Mutating a nanobody against a Litoreibacter DUF995 protein

Target, a DUF995 domain-containing protein from Litoreibacter (possibly one domain of it): MRVFVASLIAMSVLATGASADGFKRIMTEAEYLSIVAGKNYCNETGCWKARKNGRMTGKFGKAKFKAKWKWHKGFGCRSGTLGGKKVPDDCQLFEVSGKKLRVTRNQGRGKQVVYSHN

Starting nanobody (VHH): QVQLQESGGGLVQPGGSLRLSCAASGSVSNIIFIGWYRQAPGKQREQVATINKFGKTYYADSVKGRFTISRDNAKNTVYLQMNSLKPEDTAVYYCNALFLDSSGDPAKSWGQGTQVTVSS

Predicted starting complex, target first:
């Protein structure tokens, strides 16, 4: 029975509570709606907002961000455009620490970006 | 990754003209827009002009009618034609691009800047 080794390593994917850096994973659509929806999240390149109706809007310089989001099995998935250019579809892992939101691309396996709201 | 190199700055008399160039290299197909910013001594950096991949332009009020931004897609180069130059146009001019990086995230790239001095 060597299946247990893979399951124990996958426990990091199930992340229990806050990580060592104070970020806690957003696990459900209800949590995402409560924590993230309606807030204007910004970094050095621009700002975006997810709406409760599944729309996303934002602005990066003069470029408008327009997207749709939906929640799927612990990930926030999005499709849309920036300045009329298609952004790659992606399902992202979301973590929160106070006013900070950490977003990890490719279901938690990709690039990590941090945003803040006021 | 997008790299930007400015050129064409210099010293010019009031009423004169200069043409700045911004050569883009790297992942140029991912550029959303390229533009020019400037920073005069003791002042905040300000946006001057931008051009997006569809050719749509924006100009700050202070340069409308005097400056023209354009692009040469074959050379991946954006130009700023500056006419009727005034002493208040004296600044370091920076090229800037907004692009989608390899992860599909918005990212910015800046050139090193080119000095424009308008003085008699």
């Amino acid at each position: 029975m060597r299946v247990f080794v893979a399951s124990l390593i996958a426990m990091s994917v199930l992340a229990t509570g806050a990580s060592a850096d104070g970020f806690k994973r957003i696990m459900t659509e209800a949590e995402y709606l409560s924590i993230v929806a309606g807030k204007n999240y910004c970094n050095e390149t621009g700002c975006w907002k997810a709406r409760k109706n599944g729309r996303m809007t934002g602005k990066f310089g003069k470029a408008k961000f327009k997207a749709k989001w939906k929640w799927h099995k612990g990930f926030g998935c999005r499709s849309g455009t920036l300045g009329g250019k298609k952004v790659p579809d992606d399902c992202q892992l979301f973590e929160v620490s106070g006013k900070k939101l950490r977003v990890t691309r490719n279901q938690g396996r990709g690039k990590q970006v941090v945003y803040s709201h006021n | 990754q997008v790299q930007l190199q400015e050129s064409g700055g210099g010293l010019v008399q009031p009423g004169g003209s200069l043409r700045l160039s911004c050569a883009a290299s790297g992942s140029v197909s991912n550029i959303i827009f390229i533009g020019w910013y400037r920073q005069a001594p003791g002042k905040q950096r300000e946006q001057v002009a931008t051009i997006n991949k569809f050719g749509k332009t924006y100009y700050a009020d202070s340069v409308k009618g005097r400056f023209t931004i354009s692009r040469d897609n074959a050379k991946n180069t954006v130009y700023l034609q500056m006419n009727s130059l005034k002493p208040e146009d004296t600044a370091v001019y920076y090229c800037n691009a907004l692009f989608l990086d390899s992860s599909g995230d918005p990212a910015k790239s800046w050139g090193q800047g080119t000095q424009v001095t308008v003085s008699s």

The site on the target was made of strand residues F60, A63, R78, L82, R105, K111 and V113, and loop residues E44, T45, G61, K62 and G83 through P88. Numbering is sequential along each chain, with no antibody scheme applied. All structures and binding changes here were computed, and none was measured in the lab.

1. S103M changed a binder CDR3 serine that lay against target K111 and hydrogen-bonded through its backbone to target R105. Probably, it left the binder holding the target far less tightly than the starting design did. No reliable pose emerged, so I can only suggest that methionine was too bulky for this part of the loop.

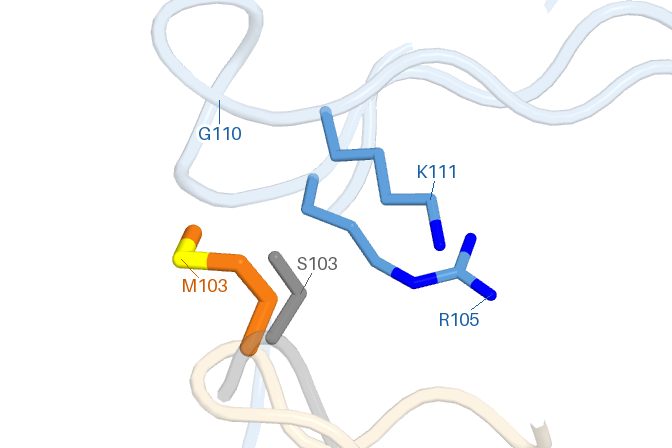
S103M near target R105, G110 and K111, with the old side chain gray, the new one orange and the target's residues blue. Each close-up shows one of several predicted models, with close polar atoms joined by dashes; some don't hold up in repeat predictions, and the text doesn't count them.

2. F54N replaced a CDR2 phenylalanine that only grazed target G83 and G84. The variant's predicted interaction kept the strength of the starting design. N54 made no lasting contact, and binder K53 no longer sat close to target K85. The ring had apparently contributed little.

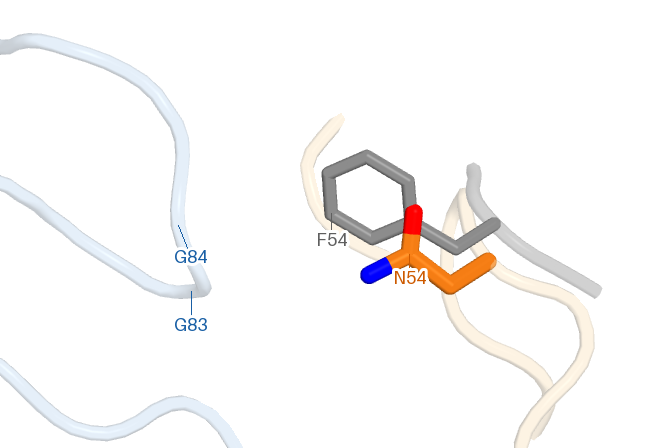
F54N with target G83 and G84.

3. F54Y added a hydroxyl to that same ring at the edge of target G83 and G84. Against the starting design, the computed outcome was a wash. Y54 brushed the two glycines just as lightly, and the hydroxyl seemed to find no partner.

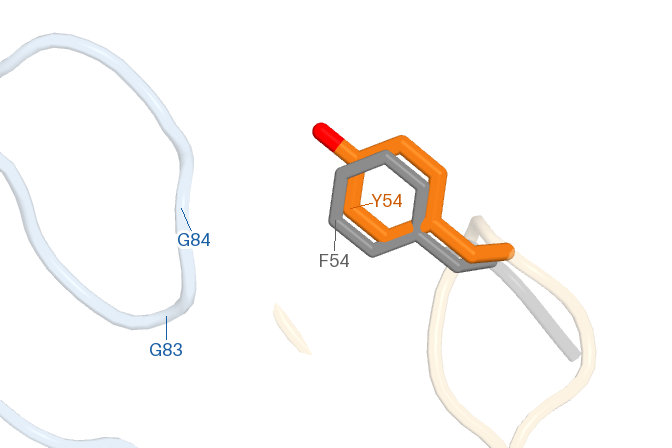
F54Y with target G83 and G84.

4. K53Y removed a CDR2 lysine whose positive charge sat close to that of target K85. The prediction was that it left the binder gripping the target more tightly, and it became the best design so far. Y53 rested on K85 and binder F54 settled onto target G84, although binder L100 left K85 and binder K108 lost its hydrogen bond to the target E44 backbone. The likely benefit was trading repulsion for a ring that could lie along the lysine's hydrocarbon stem.

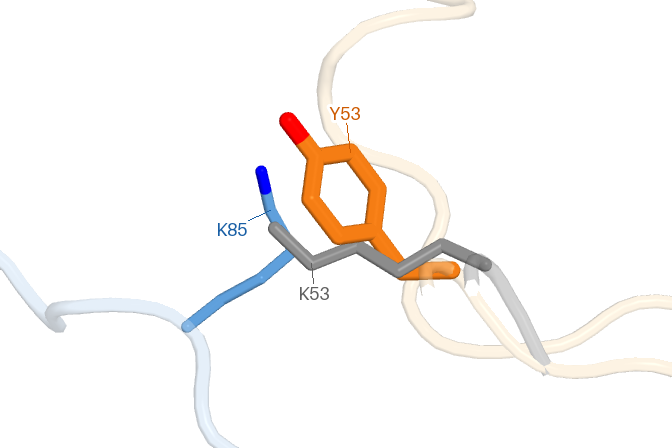
K53Y with target K85.

5. L98I altered a CDR3 leucine that leaned on target F60. The modelled interaction lost strength against the best design so far. I98 touched target G61 instead, and binder F33 came off G61. New contacts from binder L100 to target L82 and from binder K108 to the E44 backbone did not compensate. Isoleucine branches closer to the backbone, which may have kept it from reaching F60.

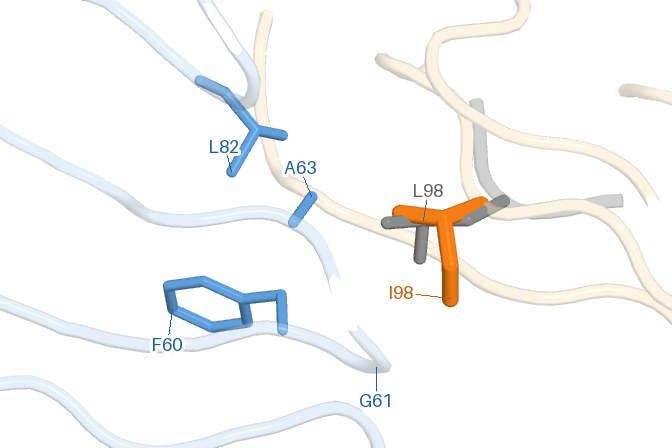
L98I with target F60, G61, A63 and L82.

6. D101N neutralized a CDR3 aspartate that formed a salt bridge with target K111. The predicted outcome, compared with the best design so far, was a loss. N101 had no stable contact with the target. Since asparagine is nearly the same size as aspartate, the missing charge was the likely cause.

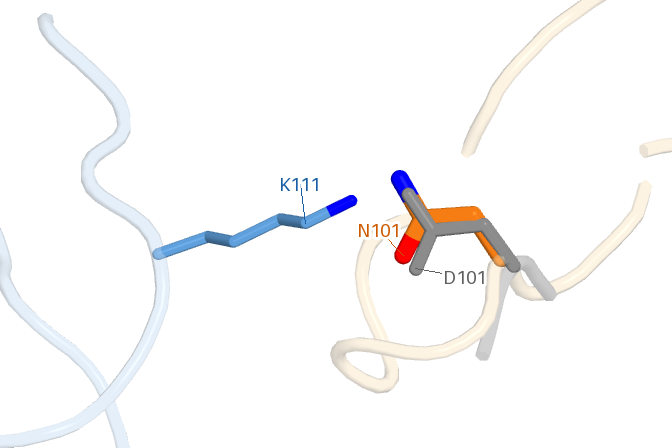
D101N with target K111.

7. F33E put an acid in place of a CDR1 phenylalanine lying across target G61, K62 and A63. It probably made the binder hold the target more tightly, and it joined K53Y in the best design so far. E33 stayed against K62 and hydrogen-bonded to the backbone of K62 and A63. A carboxylate can accept bonds from exposed backbone NH groups, which a phenyl ring cannot do comparably. The charge may also have suited this basic surface, though no salt bridge appeared.

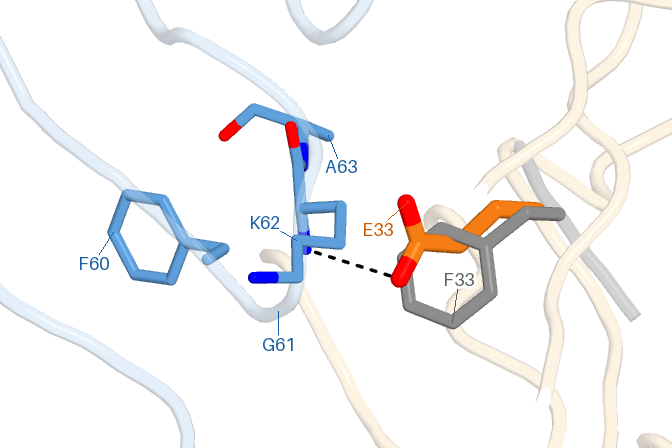
F33E with target F60, G61, K62 and A63.

8. F54N came up again, now that binder F54 rested on target G84. The variant's computed interaction matched the strength of the best design so far, and the mutation was not kept. N54 again had no persistent contact, but binder Y53 hydrogen-bonded to the backbone of target G83 and G84, and binder framework residue Q47 to target K62. Those bonds may have offset whatever the ring provided.

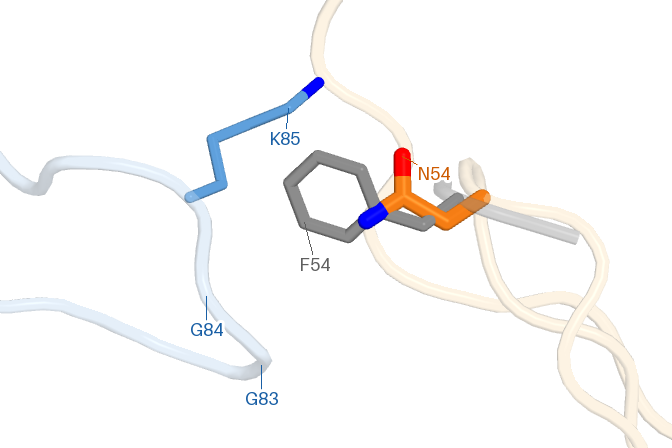
F54N with target G83, G84 and K85.

9. P106V replaced a CDR3 proline seated on target F60 and L82. Relative to the best design so far, the predicted outcome was a large loss. V106 touched the same residues, so the contacts did not explain it. My guess is that proline's restricted backbone held CDR3 in a shape that valine could not maintain.

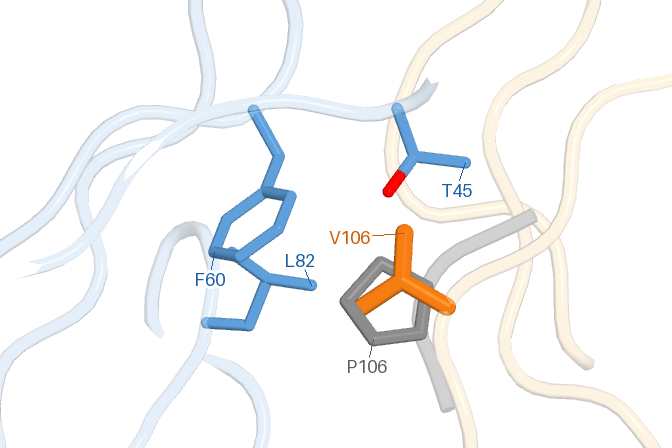
P106V with target T45, F60 and L82.

10. G104D gave a side chain to a CDR3 glycine whose backbone hydrogen-bonded to target R105. Probably, it left the binder attached much less tightly than the best design so far. D104 lay against target P88, and the bond to R105 was gone. An acid near arginine sounds attractive, but the loop may have needed glycine's small size or unusual backbone freedom.

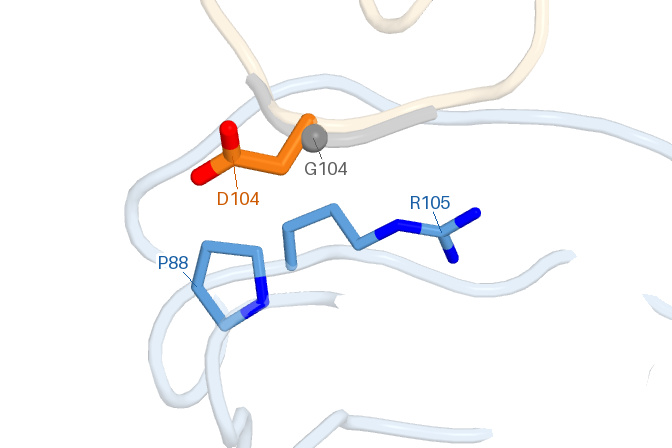
G104D with target P88 and R105.

11. G104Q put a neutral polar side chain on the same glycine, the backbone partner of target R105. The modelled interaction lost a great deal of strength against the best design so far. Q104 also ended up on P88 without the R105 bond, and binder D105 lost its salt bridge to target K111. With an uncharged residue faring like aspartate, charge was unlikely to be the main problem.

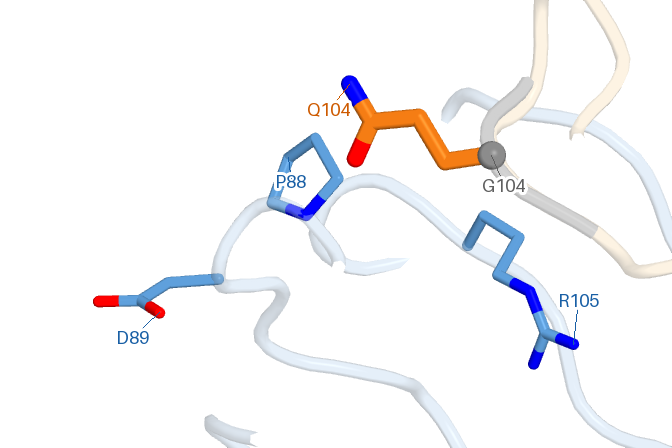
G104Q with target P88, D89 and R105.

12. G104E placed a longer acid at that glycine, where the backbone met target R105. The computed outcome was a heavy loss against the best design so far. The variant had no dependable pose from which to read contacts, but the result fitted the idea that this position tolerated side chains poorly.

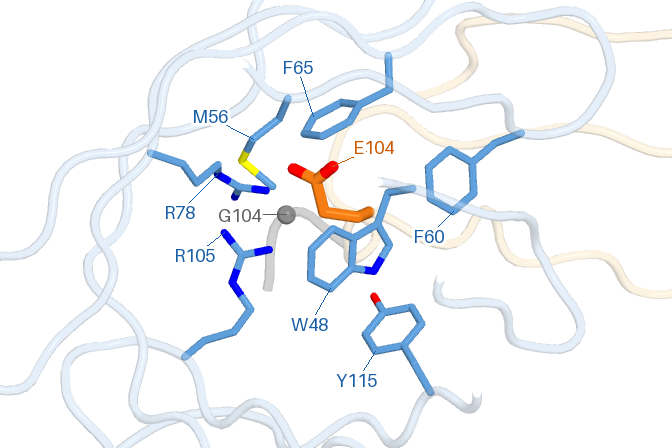
G104E laid onto the earlier design's pose, with target W48, M56, F60, F65, R78, R105 and Y115.

13. N52V changed a CDR2 asparagine that had no consistent contact with the target. It was predicted to leave the binder holding on more tightly, and was carried forward with F33E/K53Y as the best design so far. V52 and binder T50 both now pressed on target K62. Binder F54 and L100 gained contact with target K85, while Y53 gave it up. Valine probably offered the stem of K62 a nonpolar surface, with the shifts around it perhaps helping too.

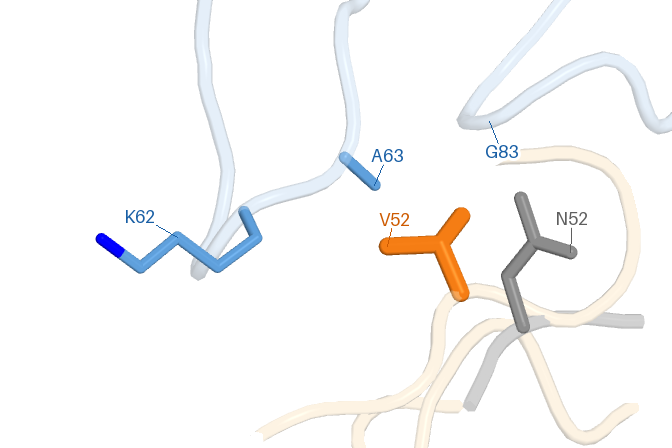
N52V with target K62, A63 and G83.

14. D101W swapped the CDR3 aspartate paired with target K111 for a large aromatic. The variant's predicted interaction was weaker than that of the best design so far. W101 only skimmed K111, and binder L100 moved from target V87 to L82. As with asparagine, the salt bridge was lost, and extra surface apparently could not replace it.

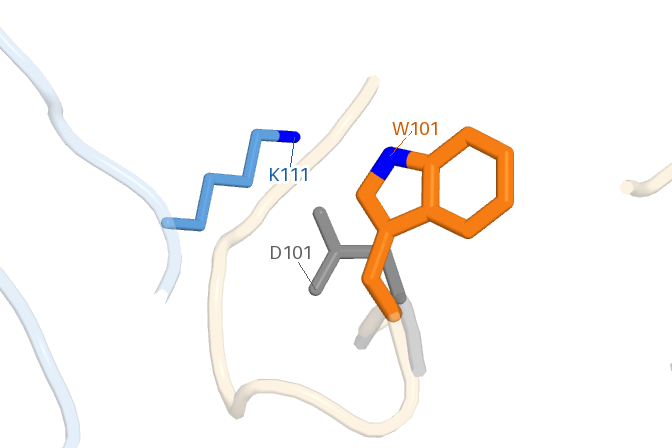
D101W with target K111.

15. G104Y returned to the CDR3 glycine, which by now just brushed target R78 and P88. With the best design so far as the comparison, the modelled outcome was a large loss. No trustworthy pose was found. Glycine seemed to matter even when it touched very little, which again pointed to loop shape or lack of room.

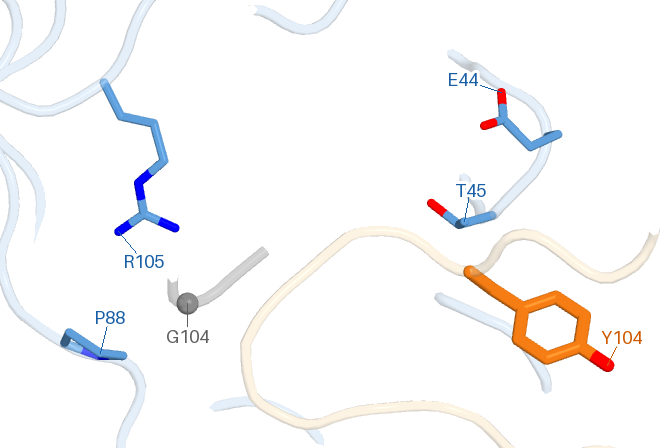
G104Y laid onto the earlier design's pose, with target E44, T45, P88 and R105.

16. V52I slightly enlarged the CDR2 valine resting on target K62. Probably, it left the binder holding the target just as tightly as the best design so far, so valine stayed. I52 kept the K62 contact and also reached target G83. Either branched nonpolar residue seemed enough to cover the lysine, and the extra reach added nothing evident.

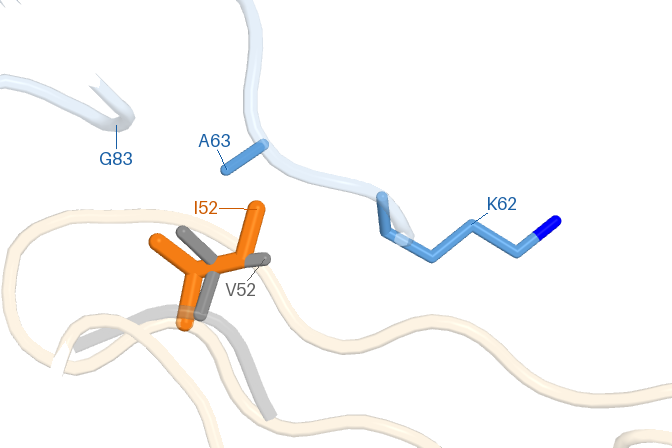
V52I with target K62, A63 and G83.

17. I32F put a ring in place of a CDR1 isoleucine that sat against target L82 and K85. The computed interaction fell far below the strength of the best design so far. F32 kept L82 but traded K85 for target F60 and A63. Binder L98 lost F60, and Y53 replaced F54 on K85. The larger side chain likely intruded where L98 had been, echoing the loss of that contact with L98I.

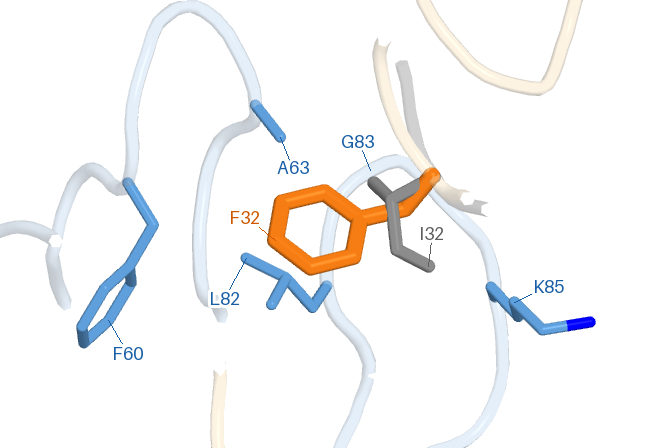
I32F with target F60, A63, L82, G83 and K85.

18. D101E lengthened the CDR3 acid bridging to target K111. The predicted outcome against the best design so far was a wash, and aspartate was retained. E101 kept the salt bridge. Read alongside asparagine and tryptophan, this suggested that negative charge mattered here more than exact length, perhaps because the flexible lysine could adjust.

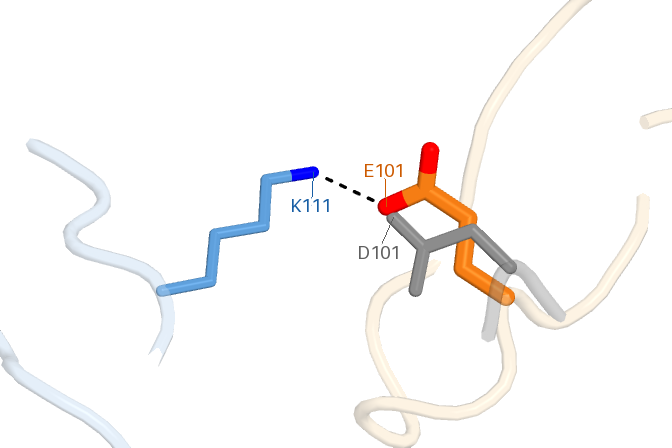
D101E with target K111.

19. T50H replaced a CDR2 threonine lying against target K62. It probably left the binder less tightly bound than the best design so far. H50 still touched K62, binder Q47 gained a hydrogen bond to that lysine, and binder V52 reached target G83. The contacts alone did not account for the drop, though histidine may have fitted less comfortably than the compact threonine.

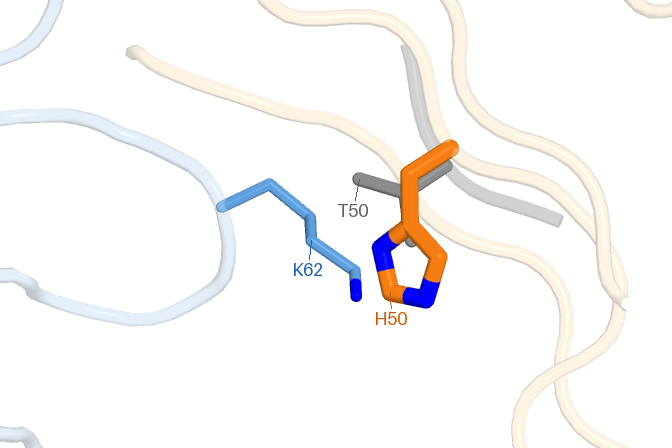
T50H with target K62.

The best design overall was F33E/N52V/K53Y. It was predicted to bind far better than the start, with a confidently modelled interface.

Final sequence: QVQLQESGGGLVQPGGSLRLSCAASGSVSNIIEIGWYRQAPGKQREQVATIVYFGKTYYADSVKGRFTISRDNAKNTVYLQMNSLKPEDTAVYYCNALFLDSSGDPAKSWGQGTQVTVSS

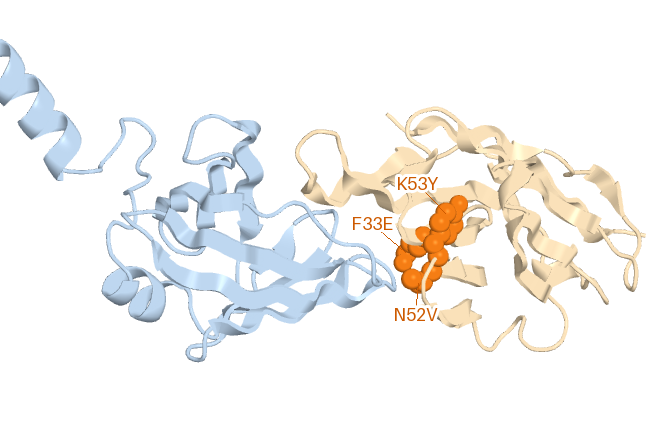
The whole final complex, with the target pale blue, the binder pale orange and the side chains that differ from the start as orange spheres.

For this target, the predictions favored treating each lysine differently. Target K62 was surrounded by binder E33, Q47, T50, V52 and Y58. There they favored glutamate at 33 to bond with the K62 and A63 backbone, valine or isoleucine at 52, and threonine over histidine at 50. Target K85 was held by the backbone of binder S29 and by I32, F54 and L100. Nearby, tyrosine at 53 was preferred to lysine, although Y53 made no steady contact in the final model, and 54 accepted all the residues tried. Target K111 called for an acid at binder 101, either aspartate or glutamate.

On the hydrophobic patch of target F60 and L82, the predictions favored the original shapes of binder I32, L98 and P106. They also favored leaving S103 and especially G104 alone, next to the binder D105 that paired with target R105. The things to avoid, by these models, were a positive charge beside K85, a neutral residue at 101, extra bulk at 32 or 103, early branching at 98, losing the proline at 106, and adding a side chain at 104.